Scientist: The surface our antibody covers is mostly helical, with acidic side chains set among hydrophobic ones. It belongs to a winged helix-turn-helix transcriptional regulator from unclassified Euryarchaeota, possibly just one domain.

The target is: MRILERHILLLKTVRKEEPIGIIRLSELLKLPEHKVRYSLRILQQDGIIDPTPEGAVTTPKVREFLAELTESLEHFSTAVSTLRETLK

The starting Fv is: VH: DVQLVESGGGLVQPGGSRKLSCAASGFTLSHASMHWVRQAPEKGLEWVAYISLKSKRIYYADTVKGRFTISRDNPKNTLFLQMTSLRSEDTAMYYCARNVLNYEIYVFYIDVWGAGTTVTVSS VL: DIQLTQSPASLAVSLGQRVTISCRASESVSLLGRNRLQWYQQKPGQPPKLLIYAGSYLESGVPARFSGSGSGTDFSLNIHPVEEDDIAMYFCQQSRRYPVTFGGGTKLEIK

This is the structural model for those sequences.
């Protein structure tokens, strides 16, 4: 969950602020630079983010990725709701 | 036990229509996204369609786009595949399949398949 | 579309031997550092049954003699020791990208 949350937050920030560098991402997200760098590397390997001299930018593949993330969150939300109902 | 039971198959003429049903038991259908997958006689598996939890995301294989419609009736715990303009190449065993998420690694996969129902398209 | 090529198409082995089935994808099936590749067993007249998900994770209730390995484009299903109950077709399947696709299958027989 924490690693997925970090990837999502980083991706949203890049999409809003692109092009954006590691230092600025670290400041906005309040995360250590090494965690920002790791998430950027993963998203770059998957082709979702590209590095440029001006900073990180999103690619057209971002839409497919966001759709899968949305589905994951819907499944998680349903699982949490089910568990909460069992406590009543 | 989790179980998926398909029905509605049978013999149909080319150009005809058929609606398949998939009854889910042992889990709440609205908590799972679902696939239809088919297998022609003595052939491999071909994915047909996908539907998300609330029917907001629906995808089809190119071979069936415009002819098949996936839908769900969550209160009745039932998944459907409406098939129209059937062709001989649609002859297959049709499986419904449950799609689940592993919450530790965030990977989706099909974990349970139904028993299947056969559709035969023949003159 | 991502094509999955399985090899061999069929094989026959003696009880207790090791079987390795290969699946090669036409492009990487990795996303966020996790492989979107599954292995299924299908016995005659039955639906597929999940063995391995995400390349190497064993499904609950599946015997430990099944294992999966590989990453990116090259994956293997290993069965050791082979038992009579393992006579079946085996399919790999990717869920990285729509359309979902399956390998052509590998038929396992016992000599």
């Amino acid at each position: 969950m924490r690693i997925l949350e970090r990837h999502i937050l980083l991706l949203k920030t890049v999409r809003k602020e692109e092009p954006i560098g590691i230092i600025r991402l670290s400041e906005l997200l309040k995360l250590p630079e090494h965690k920002v760098r790791y998430s950027l590397r993963i998203l770059q390997q998957d082709g979702i983010i590209d590095p440029t001299p001006e900073g990180a930018v999103t690619t057209p593949k971002v839409r497919e990725f966001l759709a899968e993330l949305t589905e994951s969150l819907e499944h998680f939300s349903t699982a949490v709701s089910t568990l909460r109902e069992t406590l009543k | 036990d989790v179980q998926l039971v398909e029905s509605g198959g049978g013999l149909v003429q080319p150009g005809g229509s058929r609606k398949l049903s998939c009854a889910a038991s042992g889990f709440t259908l609205s908590h799972a996204s679902m696939h239809w997958v088919r297998q022609a006689p003595e052939k491999g598996l071909e994915w047909v369609a996908y539907i998300s939890l609330k029917s907001k995301r629906i995808y089809y294989a190119d071979t069936v786009k415009g002819r098949f419609t996936i839908s769900r009736d969550n209160p009745k715990n039932t998944l459907f595949l409406q098939m129209t303009s059937l062709r001989s190449e649609d002859t297959a065993m049709y499986y419904c399949a449950r799609n689940v998420l592993n919450y530790e690694i965030y990977v989706f996969y099909i974990d349970v398949w139904g028993a299947g129902t056969t559709v035969t398209v023949s003159s | 579309d991502i094509q999955l090529t399985q090899s061999p198409a069929s094989l026959a082995v003696s009880l207790g031997q090791r079987v390795t089935i290969s699946c090669r994808a036409s492009e990487s099936v990795s996303l966020l550092g996790r492989n979107r590749l599954q292995w299924y067993q299908q016995k005659p007249g039955q639906p597929p049954k999940l063995l391995i998900y995400a390349g190497s994770y064993l499904e609950s209730g599946v015997p430990a003699r099944f294992s999966g390995s590989g990453s990116g484009t090259d994956f293997s299903l290993n069965i050791h020791p082979v038992e009579e109950d393992d006579i079946a077709m085996y399919f790999c399947q990717q869920s990285r990208r729509y359309p979902v696709t399956f390998g052509g299958g590998t038929k396992l027989e016992i000599k």

Numbering is sequential along each chain. H: and L: mark the heavy and light chains, and target residues have no prefix. How does the antibody sit?

Colleague: The heavy loops cover the helix around E71, E74 and H75, while the light loops reach D46, E64, F65 and E68. Every structure and binding change here is a computer prediction, not a measurement.

Scientist: Each trial starts from the template, the best design so far. What does H:S33D/H:Y50P do?

Colleague: It gives a predicted loss. H:S33 in CDR-H1 hydrogen-bonds to E71 and H75, and H:Y50 in CDR-H2 to E71. The variant has no reliable pose, but aspartate plausibly repels E71, and proline cannot donate a hydrogen bond.

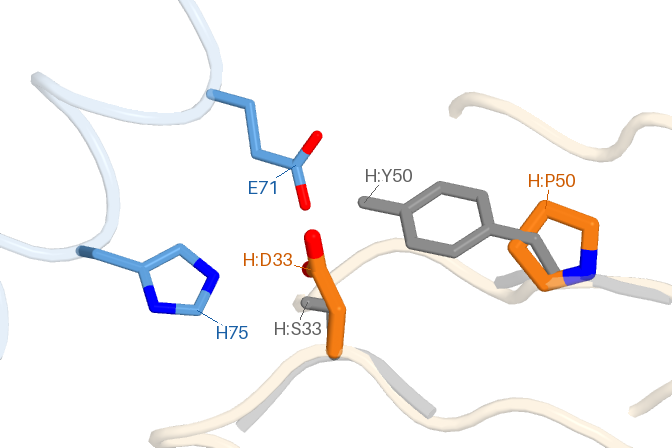
H:S33D/H:Y50P overlaid on the template pose by E71 and H75, with old side chains gray, new ones orange and target residues blue. Here and below, any dashes link polar atoms that lie close in one sampled model; the text goes by what most predictions agree on, which may be fewer bonds.

Scientist: And H:Y50F/H:F108L?

Colleague: Predicted binding is essentially unchanged. Lacking the hydroxyl, H:F50 only rests against E71. In CDR-H3, H:L108 keeps the phenylalanine's contacts with E71, S72 and H75 but not E68. New backbone hydrogen bonds from H:S33 and H:L53 may offset what goes.

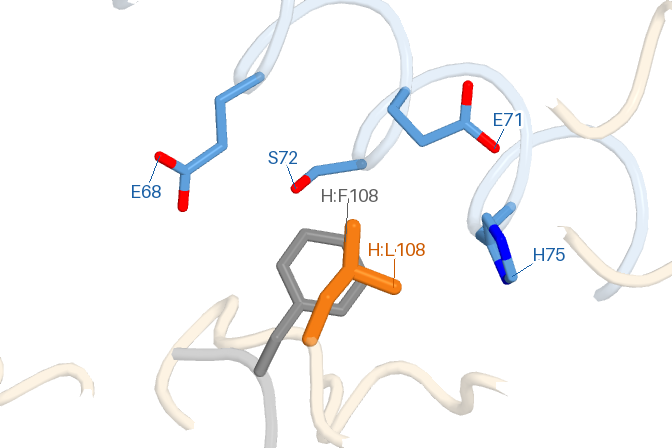
H:F108L with E68, E71, S72 and H75.

Scientist: What about H:Y50I/H:L53K?

Colleague: A large loss is predicted. Isoleucine cannot hydrogen-bond to E71, and lysine replaces a CDR-H2 leucine lying against E74 and H75. With no dependable pose, I can't apportion the damage.

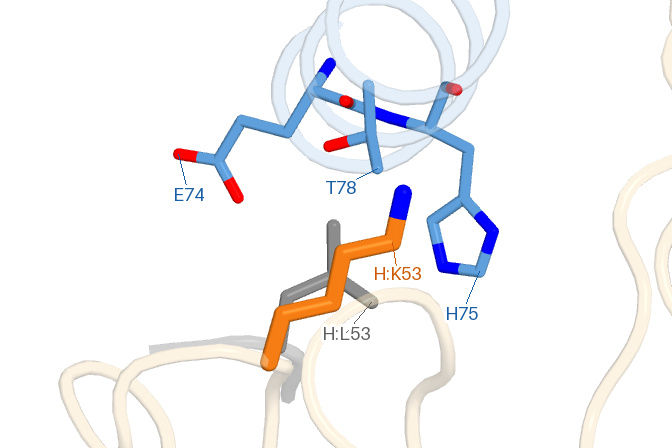
H:L53K overlaid on the template pose by E74, H75 and T78.

Scientist: How does H:Y50H/H:Y106F fare?

Colleague: That is a predicted gain, and it becomes the template. Histidine keeps the hydrogen bond to E71. In CDR-H3, H:Y106 touched M1 and L4 and bonded to the M1 backbone, whereas H:F106 settles against S72 and F76. Losing the hydroxyl may free the ring for better packing, though either mutation could be responsible.

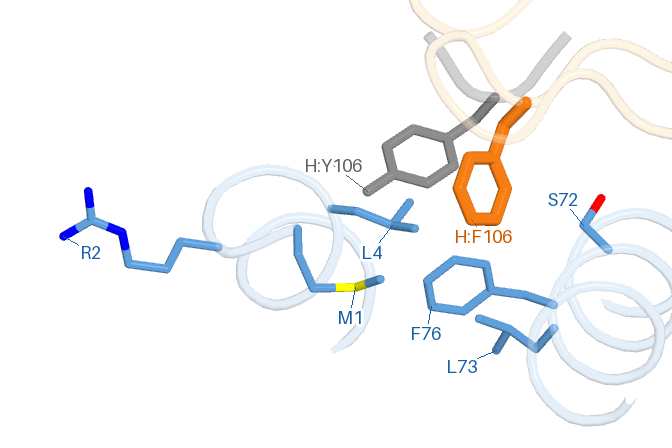
H:Y106F with M1, L4, S72 and F76.

Scientist: What happens with L:S30F, in CDR-L1?

Colleague: It brings a predicted loss. Either side chain only grazes D46, so the ring adds no useful packing. L:R96 also ends up near K61, and repulsion between them may contribute.

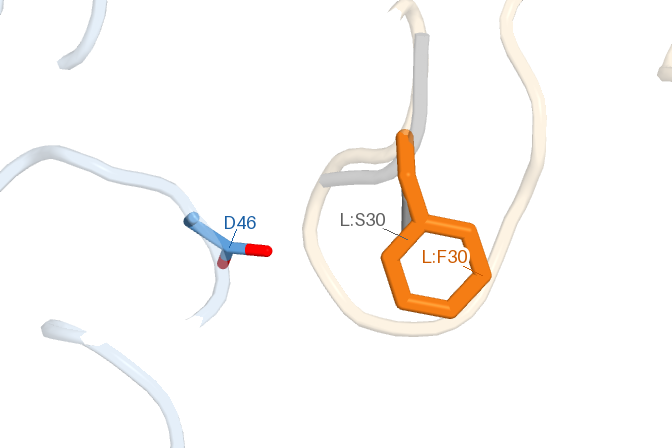
L:S30F beside D46.

Scientist: And H:Y59R/L:L32N?

Colleague: The predicted loss is large. H:Y59 in CDR-H2 hardly reaches A67, but L:L32 in CDR-L1 lies against F65 and hydrogen-bonds to D46 through its backbone. The new pose is uncertain, though polar asparagine seems a poor partner for F65.

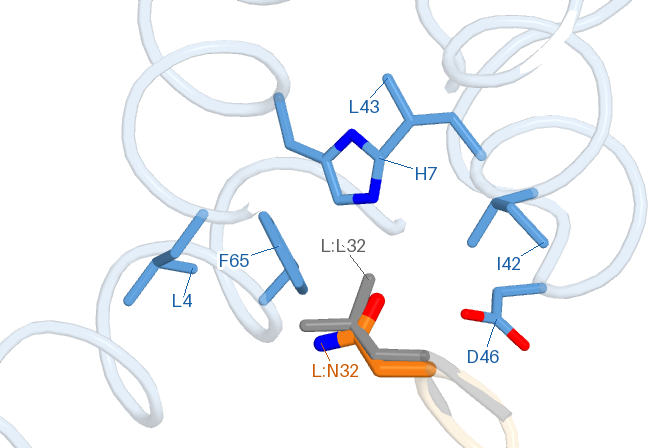
L:L32N with H7, D46 and F65.

Scientist: What of L:L32K/L:Y98E?

Colleague: Binding suffers a large predicted loss, with no trustworthy pose. Lysine brings charge to the leucine's hydrophobic contact with F65. Glutamate replaces a CDR-L3 tyrosine that skims E71, and might repel it.

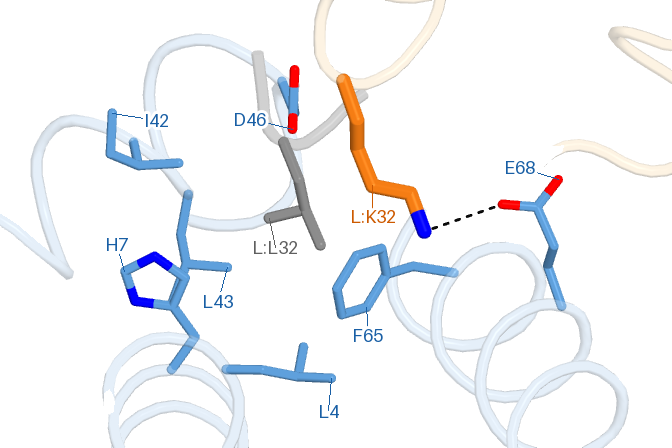
L:L32K with H7, D46 and F65.

Scientist: And H:H50Y/L:L32I?

Colleague: The pair yields a predicted loss. Tyrosine still bonds to E71, and isoleucine keeps the D46 and F65 contacts while adding H7. The contacts don't explain this result.

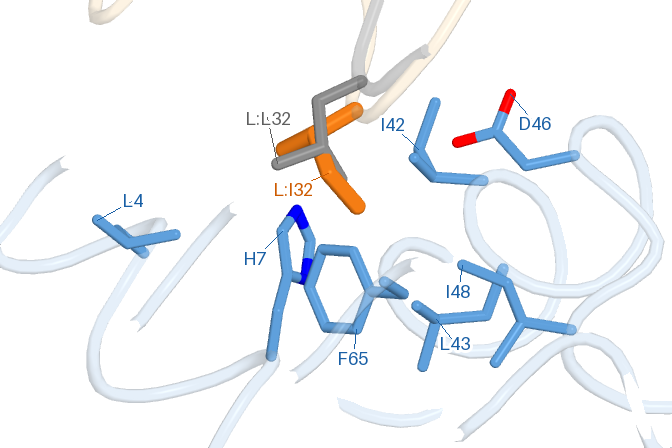
L:L32I with H7, D46 and F65.

Scientist: What does H:Y103L do, in CDR-H3?

Colleague: The prediction hardly moves. Leucine covers F76 and A79 as tyrosine does, suggesting the aromatic ring is dispensable. The template stays.

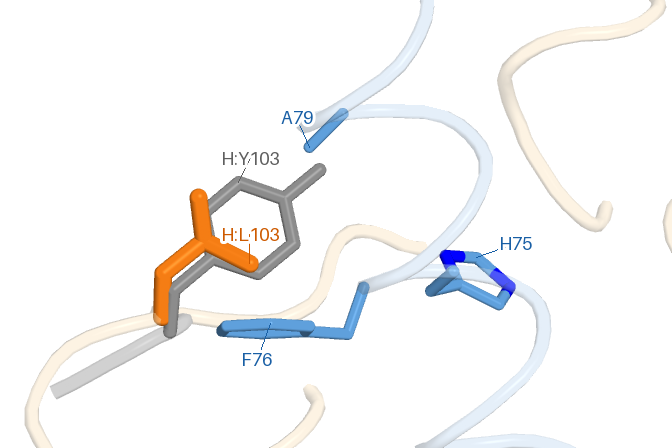
H:Y103L with H75, F76 and A79.

Scientist: How about H:S52N/H:F108W?

Colleague: They produce a predicted loss. In CDR-H2, asparagine presses on E71, which serine only brushed. Tryptophan adds a hydrogen bond to S72 but leaves E68. Meanwhile H:S33 loses its bond to H75 and H:R57 its packing on E71, so the added bulk may displace neighbors.

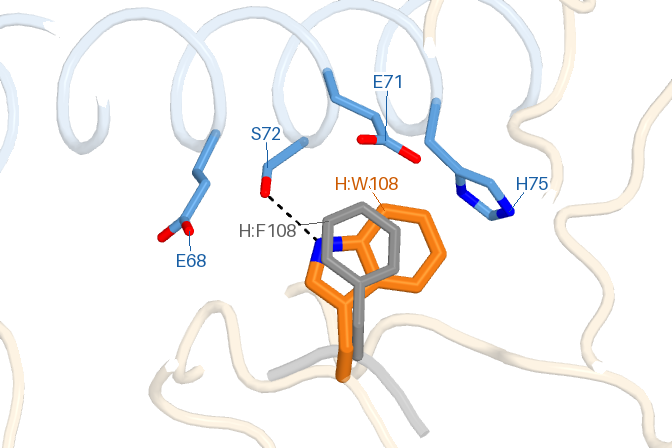
H:F108W with E68, E71, S72 and H75.

Scientist: And H:R57L/L:R36K?

Colleague: That comes out as a predicted loss. H:R57 in CDR-H2 forms salt bridges with E71 and E74, while leucine just touches A67. In CDR-L1, L:R36 pairs with E68, but the shorter lysine finds no stable partner. Losing charge pairs on this acidic helix is the likely cost.

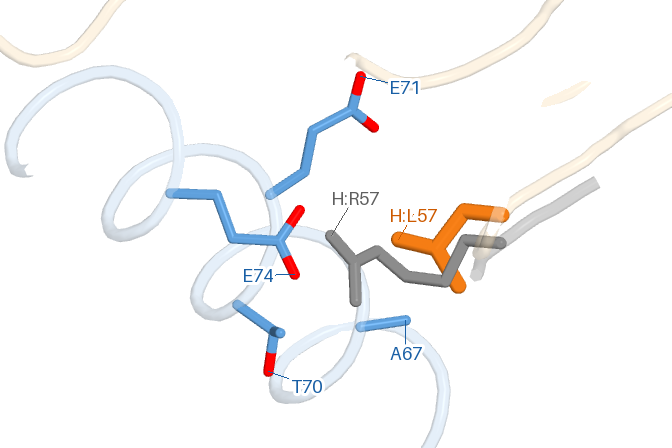
H:R57L with A67, E71 and E74.

Scientist: What about L:R36P/L:R96W?

Colleague: There the predicted loss is large. Proline drops the E68 salt bridge, and tryptophan in CDR-L3 trades one with E64 for packing on F65. L:L31 also comes off D46. The new packing apparently cannot compensate, and proline may distort CDR-L1.

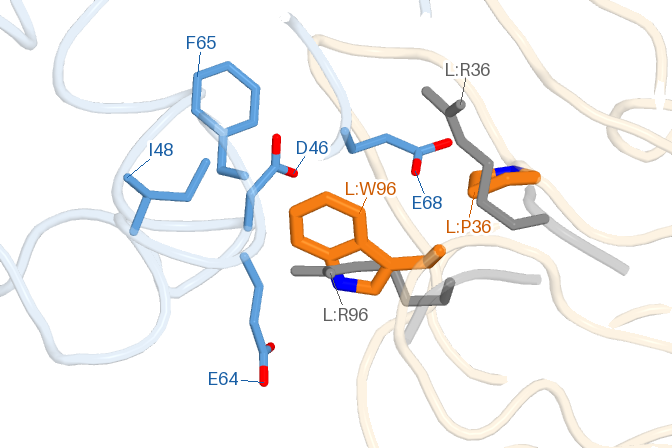
L:R36P/L:R96W with D46, E64, F65 and E68.

Scientist: And H:L53R/L:R97P?

Colleague: Together they make a predicted loss. Where leucine touched H75 and T78, H:R53 adds a salt bridge to E74 and a hydrogen bond to T78. But proline in CDR-L3 gives up the E64 salt bridge, while the H:S33 bond to H75 and L:R36 bridge to E68 disappear. Those costs may outweigh the additions.

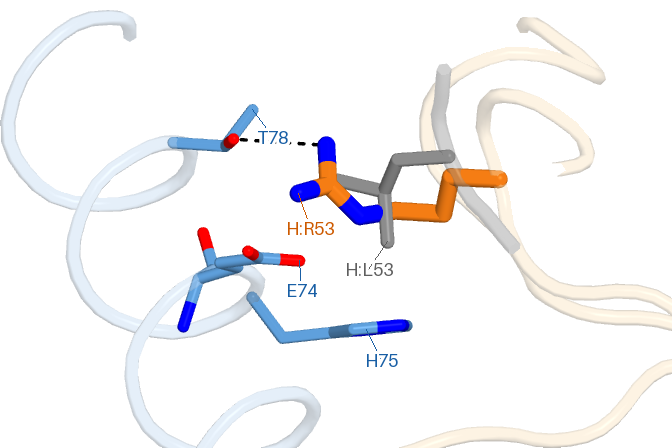
H:L53R with E74, H75 and T78.

Scientist: How does H:Y103T/H:F108L do?

Colleague: It earns a predicted gain and becomes the template. Threonine keeps F76 but releases A79, and leucine keeps E71, S72 and H75 but releases E68. Although L:R36 loses its salt bridge, H:L101 now reaches F76, H:F106 reaches L73, and the H:S33 backbone bonds to H75. Smaller side chains may let CDR-H3 sit closer, but neither mutation is tested alone.

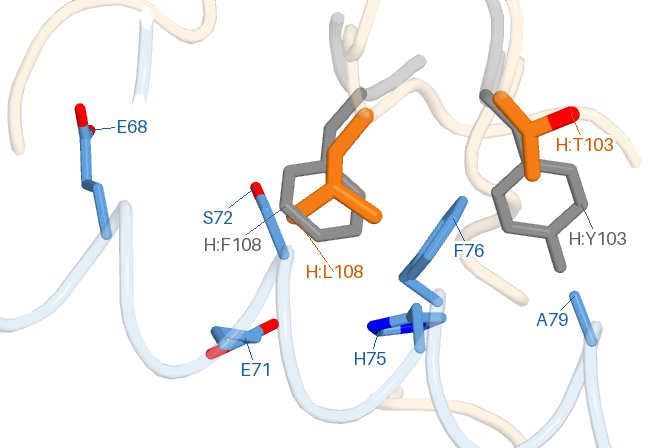
H:Y103T/H:F108L with E71, S72, H75 and F76.

Scientist: What does L:G33L do?

Colleague: The result is a predicted gain, carried forward as the template. This CDR-L1 glycine had no lasting target contact, whereas leucine packs against I42. That added hydrophobic contact probably explains it.

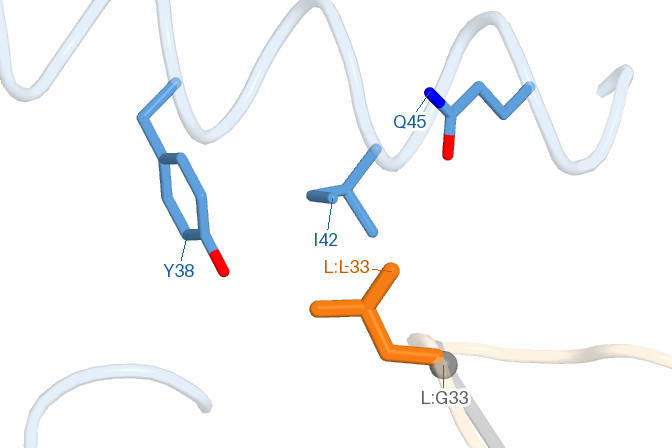
L:G33L with Y38, I42 and Q45.

Scientist: And H:S33R?

Colleague: It causes a large predicted loss. Arginine gains a salt bridge to E68 but forfeits serine's hydrogen bonds to E71 and H75. H:H50 and H:R57 lose their hold on E71 too. The long side chain seems to disrupt a network that a small one supports.

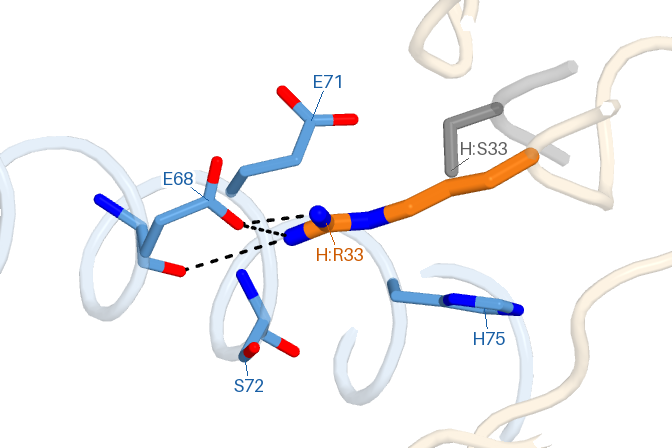
H:S33R with E68, E71, S72 and H75.

Scientist: What about L:S30A?

Colleague: No real change is predicted, so the template stands. Alanine, like serine, scarcely meets D46, suggesting the hydroxyl contributes little.

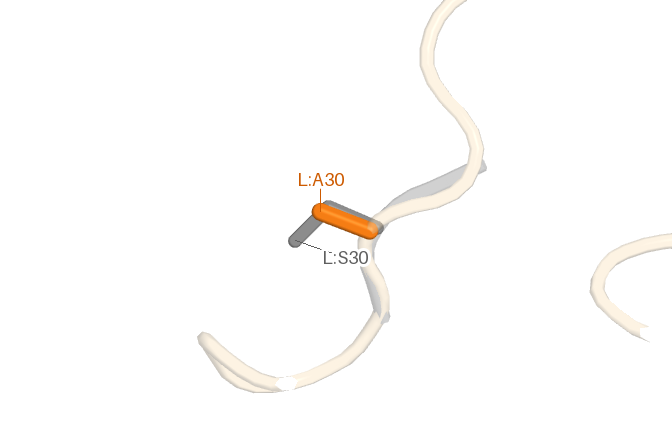
L:S30A, with no target residue close enough to draw.

Scientist: And H:N99Q/H:I105L, both in CDR-H3?

Colleague: Predicted binding stays about level, and neither is kept. The longer glutamine hydrogen-bonds to E71, which asparagine only skirted, but H:S33 loses its E71 packing and backbone bond to H75, perhaps an even trade. Neither residue at H:105 engages the target steadily.

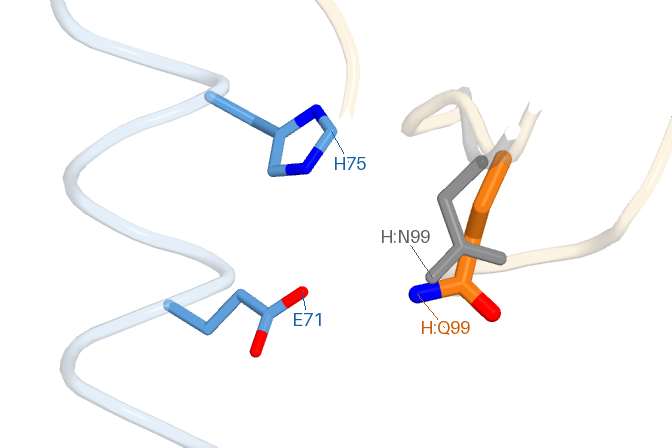
H:N99Q with E71 and H75.

Scientist: Which design comes out best?

Colleague: The one carrying H:Y50H/H:Y103T/H:Y106F/H:F108L/L:G33L. It shows a large predicted gain over the start, with a confidently modelled interface that again includes the L:R36 bridge to E68.

Its sequence is: VH: DVQLVESGGGLVQPGGSRKLSCAASGFTLSHASMHWVRQAPEKGLEWVAHISLKSKRIYYADTVKGRFTISRDNPKNTLFLQMTSLRSEDTAMYYCARNVLNTEIFVLYIDVWGAGTTVTVSS VL: DIQLTQSPASLAVSLGQRVTISCRASESVSLLLRNRLQWYQQKPGQPPKLLIYAGSYLESGVPARFSGSGSGTDFSLNIHPVEEDDIAMYFCQQSRRYPVTFGGGTKLEIK

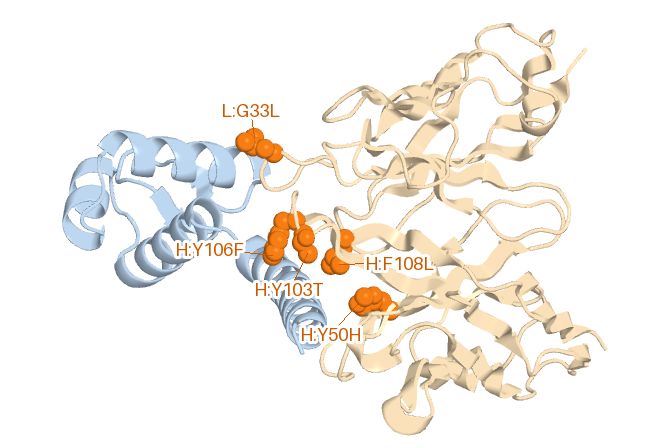
The final complex, with the target pale blue, the binder pale orange and mutated side chains as orange spheres.

Scientist: So what does this target want from a binder?

Colleague: The predictions favor small serine at H:33 and histidine at H:50 hydrogen-bonding to E71, with arginines at H:57, L:36 and L:97 facing the glutamates. They favor a compact CDR-H3 against the stretch from S72 to F76, with leucine at H:101 and H:108, threonine at H:103 and phenylalanine at H:106. In CDR-L1, they favor leucines at L:31 and L:32 against F65, and at L:33 against I42.

They disfavor arginine at H:33 and a bulky ring at L:30. Less certainly, since these come in pairs, they argue against polar residues at L:32, prolines in place of contact residues, and extra bulk around E71. A new salt bridge is not expected to help if it costs the surrounding contacts.